User: The target is acyl carrier protein from Gammaproteobacteria.

Target sequence: MQSEMKQQVKNIITDCMAIQDLRVDDDMYLVDQLYLDSLDLIEIVLNLNEKFDIEIDGDEVAGFKTVSDIFQEVERLIAANCSVITEE

Starting nanobody, numbered sequentially: QVQLQESGGGLVQAGGSLRLSCAGSGRTSSIIVMAWFRQAPGKEREFVSSIGLSVGATVYRDSVKGRFTIARDNAANAVYLQMNSLKPEDTAVYYCAALDFLERRDYWGQGTQVTVSS

Backbone model:
């Protein structure tokens, strides 16, 4: 079973990059290789939160070094949200 | 669009083990997370475990942590719940669920009965 989650995250990252045709690989550094500044990273997080209906905290942004770090946090929050569905 | 089929339920003695399987079919590419829930007679459906399909993040209900293990098998389009050290309180119908982030929908299987006797 394969998921489109990574590609959707990469699309959001690409939309915030100055160089749109730069390839976005899992291991690439967000600042040093993709040239994203802190405002770009905030914009990315806002778009991810909207797309996936999650709440990445602004404090977590400083911990994102690579594209893969973003994949891990998005999936972790979605998986954790399953546990809340049944609380009544 | 997505069909889920659970299997592997049955009757087992306390302390025993079962492995549940959930096979997914249809348009599964938008599913990010699959999960197991359970419902005992007269009780609300409750979360058991979930797994992410891209990175493999896992979450467990506290009462099953250390006894149950969720795993995925990409080749079989399947998710498993290995249930060890089973207790009578684990008796329930176990449901597989899948989260579709594109359509913001949950898909559910029909359930499989697990009965743990003393």
């Amino acid at each position: 079973m394969q998921s489109e989650m990574k590609q959707q995250v990469k699309n959001i990252i690409t939309d915030c990059m100055a160089i749109q045709d730069l390839r976005v690989d899992d291991d690439m550094y967000l600042v040093d290789q993709l040239y994203l500044d802190s405002l770009d990273l905030i914009e990315i997080v806002l778009n991810l939160n909207e797309k996936f209906d999650i709440e990445i905290d602004g404090d977590e942004v400083a911990g994102f070094k690579t594209v893969s770090d973003i994949f891990q946090e998005v999936e972790r929050l979605i998986a954790a949200n399953c546990s809340v569905i049944t609380e009544e | 669009q997505v069909q889920l089929q659970e299997s592997g339920g049955g009757l087992v003695q306390a302390g025993g083990s079962l492995r549940l399987s959930c096979a997914g079919s249809g348009r599964t590419s938008s599913i990010i997370v699959m999960a197991w829930f359970r419902q005992a007679p007269g009780k609300e459906r409750e979360f058991v475990s979930s797994i992410g399909l891209s990175v493999g993040a896992t979450v467990y209900r506290d009462s099953v942590k250390g006894r149950f293990t969720i795993a995925r098998d990409n080749a079989a389009n399947a998710v498993y719940l290995q249930m060890n050290s089973l207790k009578p309180e684990d008796t329930a119908v176990y449901y597989c669920a899948a989260l579709d982030f594109l359509e913001r929908r949950d898909y559910w299987g029909q359930g499989t009965q697990v009965t743990v006797s003393s």

Reply: All structures and binding changes here are computed predictions, not observations.

User: The first mutant has S50→F, V55→L and F101→V. The binder's S50 hydrogen-bonds to the target's A79 backbone, V55 rests on target F71, Q72 and E75, and F101 on M5, Q8 and F52. Does binding rise?

Reply: No, predicted binding falls sharply, and no reliable pose emerges. F50 cannot keep serine's hydrogen bond and V101 gives up a ring, but neither can be singled out.

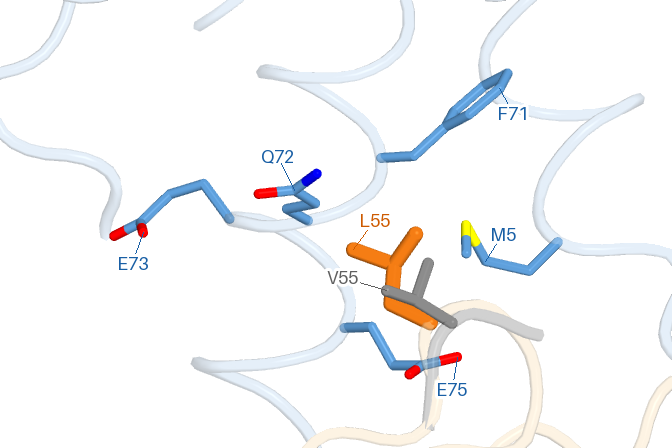
V55→L overlaid on the baseline pose near target F71, Q72 and E75, with the old side chain gray, the new orange and the target blue. These views use one predicted model apiece and draw its polar contacts as dashes; the text goes by what most predictions agree on, which may be fewer bonds.

User: Next come L99→F, F101→Q and L102→R in CDR3. L99 touches target C82, F101 lies against F52, and L102 grazes E4 and K51. My colleague expects poorer binding. Do you agree?

Reply: Yes, predicted binding is far poorer, with no dependable placement. Putting polar groups beside a greasy patch may contribute.

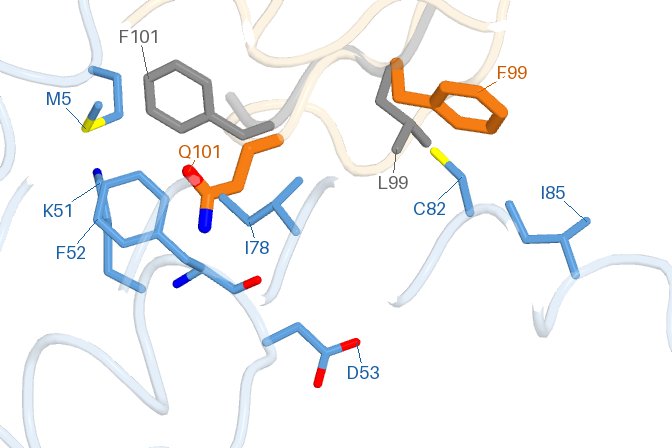
F101→Q and L99→F overlaid on the baseline pose near target M5, F52, I78 and C82.

User: Binder A57, in CDR2, touches target R76 and bonds to E75 through its backbone. How does A57→Y, together with L102→F, change binding?

Reply: It boosts predicted binding, making this the baseline. Y57 keeps alanine's contacts, and F102 reaches target Q8. Larger rings may bury more surface, though either replacement could be responsible.

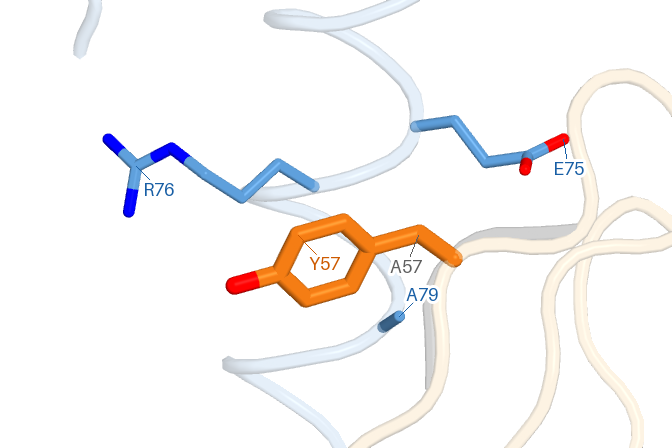
A57→Y beside target E75, R76 and A79.

User: Do F101→Y, F102→L and D106→Y strengthen or weaken the complex? F101 now meets target F52, F102 meets Q8, and D106 only brushes I85.

Reply: They strengthen it in the model, and all carry forward. Y101 keeps F52, adds K51 and hydrogen-bonds to E4, while binder S29 loses some of its hold on E4. Y106 covers target C82 and I85, and the restored L102 hardly reaches E4. Both tyrosines plausibly help, one pairing with an acid and the other covering nonpolar surface.

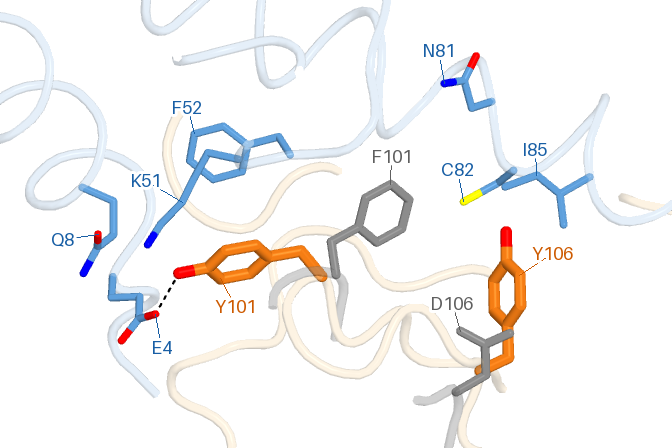
F101→Y and D106→Y near target E4, K51, F52, C82 and I85.

User: How would you describe the impact of Y57→W and Y101→D? Y57 contacts target E75 and R76, and Y101 contacts E4, K51 and F52.

Reply: Strongly negative, by prediction. W57 keeps its partners, but D101 retains only F52, and binder R104 loses its salt bridge to target D53. Aspartate is short and may be repelled by E4.

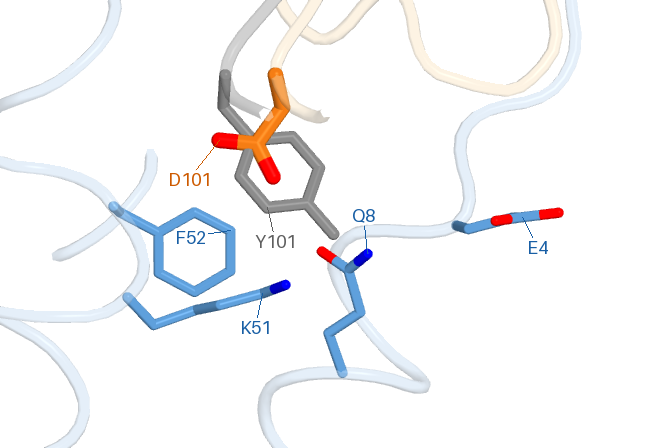
Y101→D near target E4, K51 and F52.

User: Does binding rise after L53→H, Y101→R and Y106→W? L53 touches target M1 and bonds to E75 by its backbone, Y101 bonds to E4, and Y106 covers C82 and I85.

Reply: No, it is predicted to fall steeply. Without a trustworthy pose, the cause stays unclear.

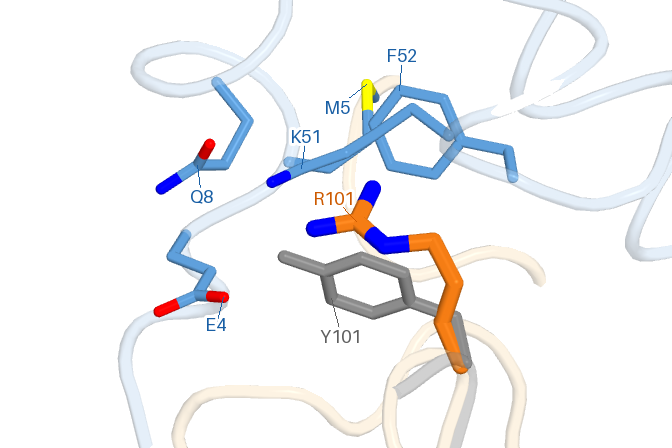
Y101→R overlaid on the baseline pose near target E4, K51 and F52.

User: Binder L99 now just skims target I78. My colleague thinks L99→R binds more poorly. Is that true?

Reply: Yes, much more poorly in the prediction, even though R99 forms a salt bridge with target D53. A charge beside nonpolar I78 may cost more in lost hydration than the bridge repays.

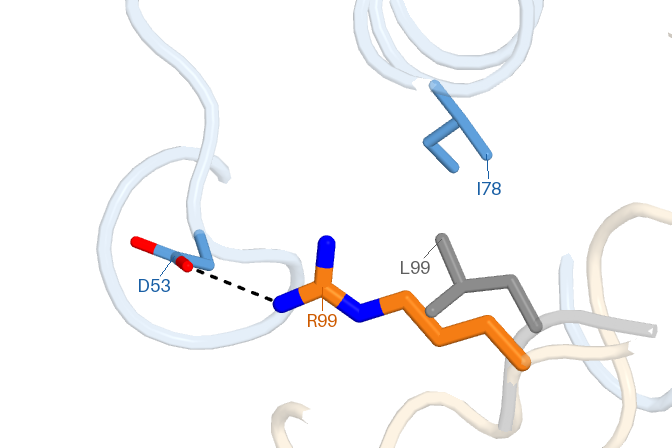
L99→R near target D53 and I78.

User: Explain briefly what I32→H, L53→T and S54→Y do. I32, in CDR1, sits against target M5, F52 and I78, L53 against M1, and S54 against K6.

Reply: They badly erode predicted binding. Y54 adds M5, but H32 keeps only M5 and T53 leaves M1. The binder's S29 and I31 also lose backbone bonds to target E4 and S3. Weaker hydrophobic anchoring probably loosens CDR1.

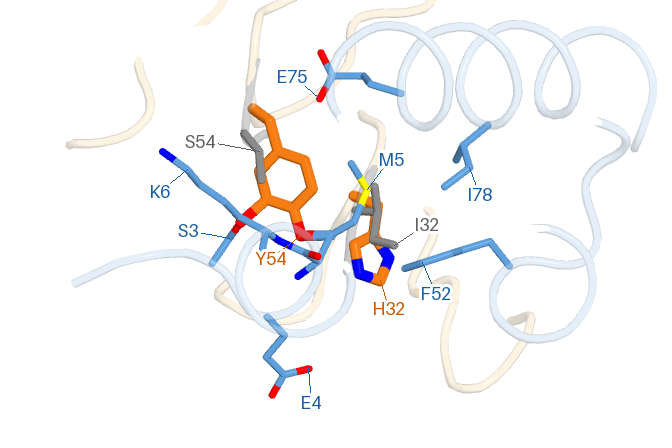
S54→Y and I32→H near target M5, K6, F52 and I78.

User: Do S30→G and Y101→L strengthen or weaken the complex? S30 grazes target E4, while Y101 bonds to it and touches K51 and F52.

Reply: They weaken it in the model. G30 remains peripheral, and L101 meets Q8 and F52 but cannot hydrogen-bond to E4. The salt bridge from binder R104 to target D53 also goes. Losing tyrosine seems the likelier cause.

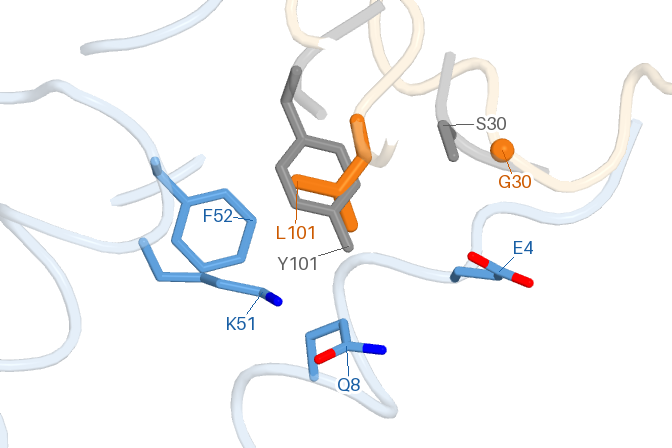
Y101→L and S30→G near target E4, Q8, K51 and F52.

User: Binder V59 rests on target A79. What is the impact of V59→F?

Reply: Very negative, the model suggests. F59 adds A80, yet CDR1 loses backbone bonds to target S3 and E4, and binder S54 leaves K6. The bulky ring may shift the whole binder.

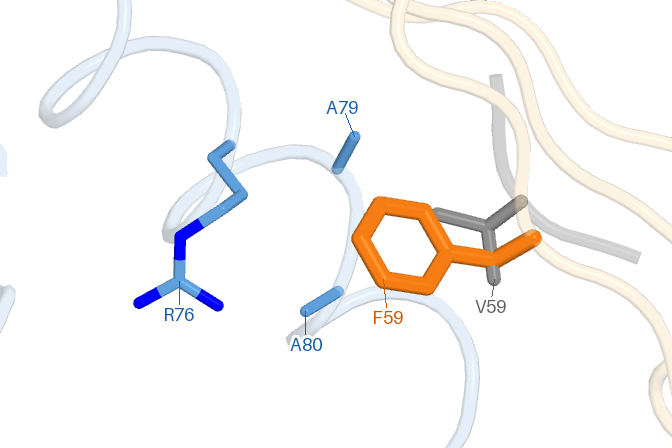
V59→F near target R76, A79 and A80.

User: Does binding rise with I31→V and V55→N? I31's backbone bonds to target S3, and V55 lies on F71, Q72 and E75.

Reply: No, predicted binding drops greatly, and the pose is uncertain. Polar asparagine may suit F71 poorly, though its effect is not isolated.

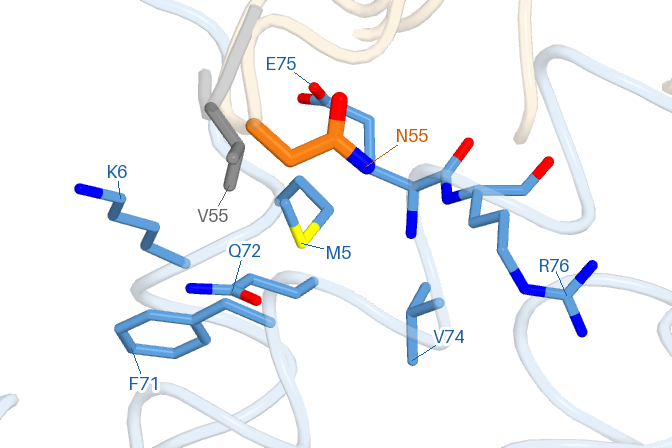
V55→N overlaid on the baseline pose near target F71, Q72 and E75.

User: My colleague expects I31→S and S54→E to bind more poorly. I31 bonds to target S3, and S54 contacts K6 and E75. Your opinion?

Reply: The prediction agrees, by a wide margin. E54 gains a salt bridge with K6, but S31 has no lasting contact, and binder V55, N74 and Y101 lose interactions with target F71, M1 and E4, respectively. I31 may help shape its loop, or E54 may sit uneasily near acidic E75.

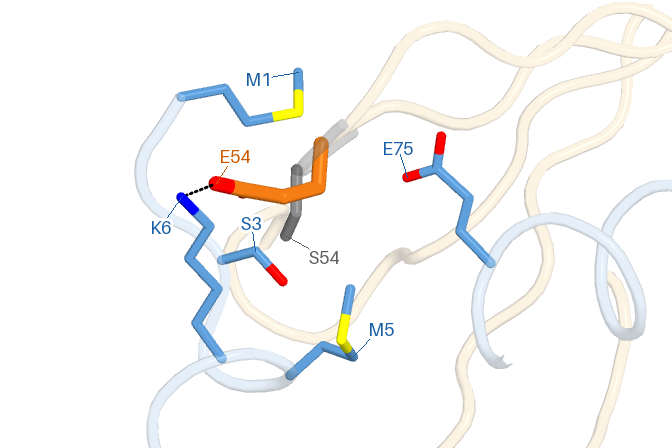
S54→E near target M5, K6 and E75.

User: How do T28→R, I31→M and L53→K change binding? T28 and L53 both touch target M1, and I31 bonds to S3.

Reply: They severely erode predicted binding, leaving no credible pose. Charged side chains may be poor partners for the methionine.

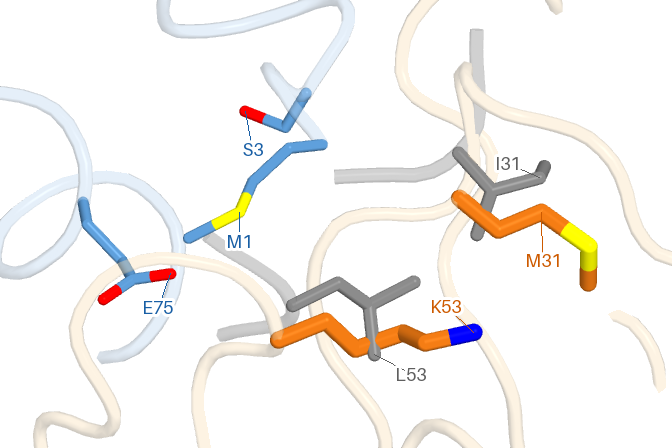
L53→K and I31→M overlaid on the baseline pose near target M1, S3 and E75.

User: Does Y57→F strengthen or weaken the complex? Y57 leans on target R76 and bonds to E75 through its backbone.

Reply: It weakens the modelled complex greatly. F57 keeps both contacts, although binder N77 stops packing on target M1 and Y101 on K51. The hydroxyl appears to matter, but the contacts do not explain why.

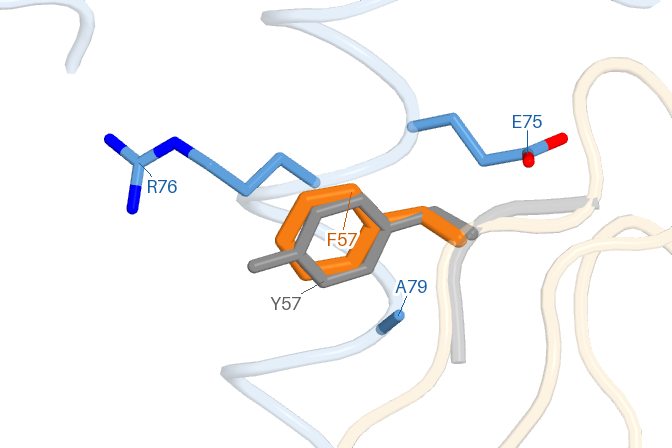
Y57→F beside target E75, R76 and A79.

User: What is the impact of V33→I, G52→A and V55→S? V33 nestles against target I78, A79 and C82, G52 skims E75, and V55 touches F71, Q72 and E75.

Reply: Heavily negative in the prediction, with no settled pose. Crowding at binder 33 or 52, or lost packing at 55, could each contribute.

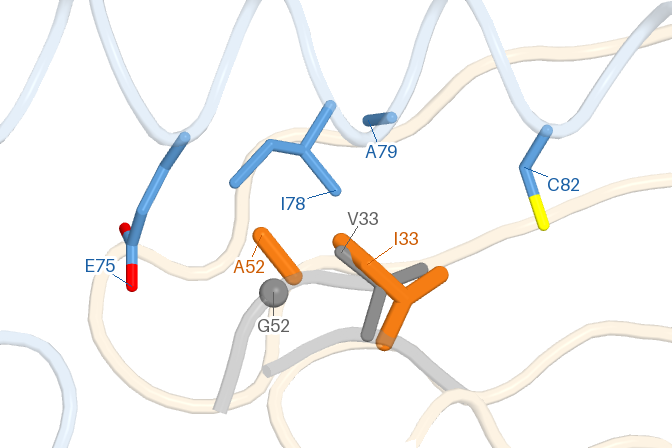
V33→I and G52→A overlaid on the baseline pose near target E75, I78, A79 and C82.

User: Does binding rise after L99→Y, where leucine scarcely reaches target I78?

Reply: Yes, predicted binding rises, and this becomes the baseline. Y99 packs against I78, and binder A35 gains target C82. An uncharged ring probably fills this space better than leucine or arginine. Phenylalanine appeared here only alongside other replacements, so the hydroxyl's role is unknown.

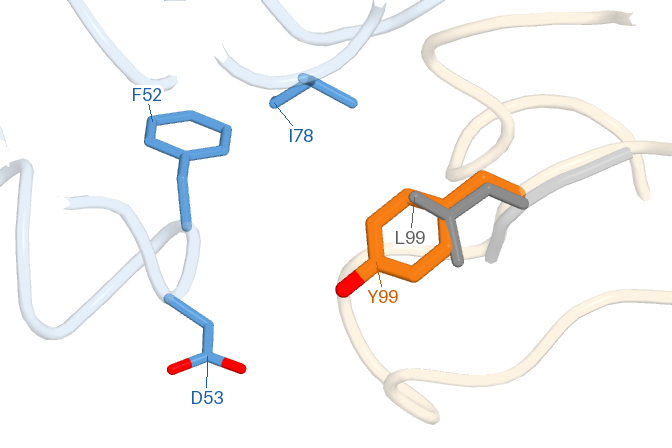
L99→Y near target F52, D53 and I78.

User: My colleague thinks V33→I with V55→I binds more poorly. V33 touches target I78, A79 and C82, and V55 touches F71, Q72 and E75. Is that so?

Reply: Yes, predicted binding is weaker. Both isoleucines keep those partners, but binder I32 leaves target M5, A35 leaves C82, and S50 loses its bond to A79. The extra bulk may prop the surfaces apart.

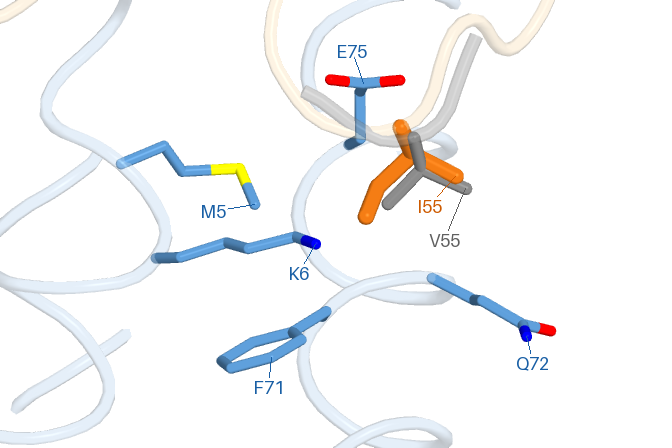
V55→I near target F71, Q72 and E75.

User: Which design is best overall, and what does this target want?

Reply: The best carries A57→Y, L99→Y, F101→Y and D106→Y. It has a confident modelled interface and is predicted to bind far better than the start.

Final sequence: QVQLQESGGGLVQAGGSLRLSCAGSGRTSSIIVMAWFRQAPGKEREFVSSIGLSVGYTVYRDSVKGRFTIARDNAANAVYLQMNSLKPEDTAVYYCAAYDYLERRYYWGQGTQVTVSS

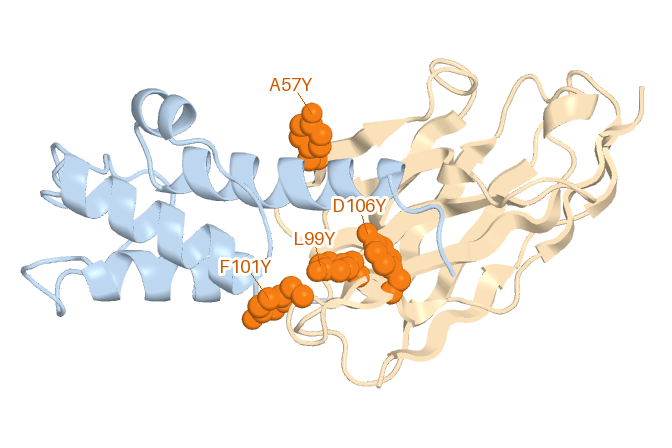
The final complex, with the target pale blue, the binder pale orange and the changed side chains as orange spheres.

The predictions favor tyrosines at binder 57 against target R76, at 99 against I78, at 101 between E4, K51 and F52, and at 106 over C82 and I85. The evidence is most direct at 57 and 99, which were varied alone.

They also favor keeping nonpolar I32 on target M5 and I78, L53 on M1, and compact valines at 33, 55 and 59 along the helix from F71 to C82, though most of these were changed only in combination. Backbone bonds from CDR1 to target S3 and E4, and from CDR2 to E75, hold the loops in place, supported by binder S50 bonding to A79 and R104 pairing with D53.

They disfavor extra bulk at those valines, removing the hydroxyl at 57, losing the ring at 101, and placing charges beside nonpolar patches, even when a new salt bridge forms.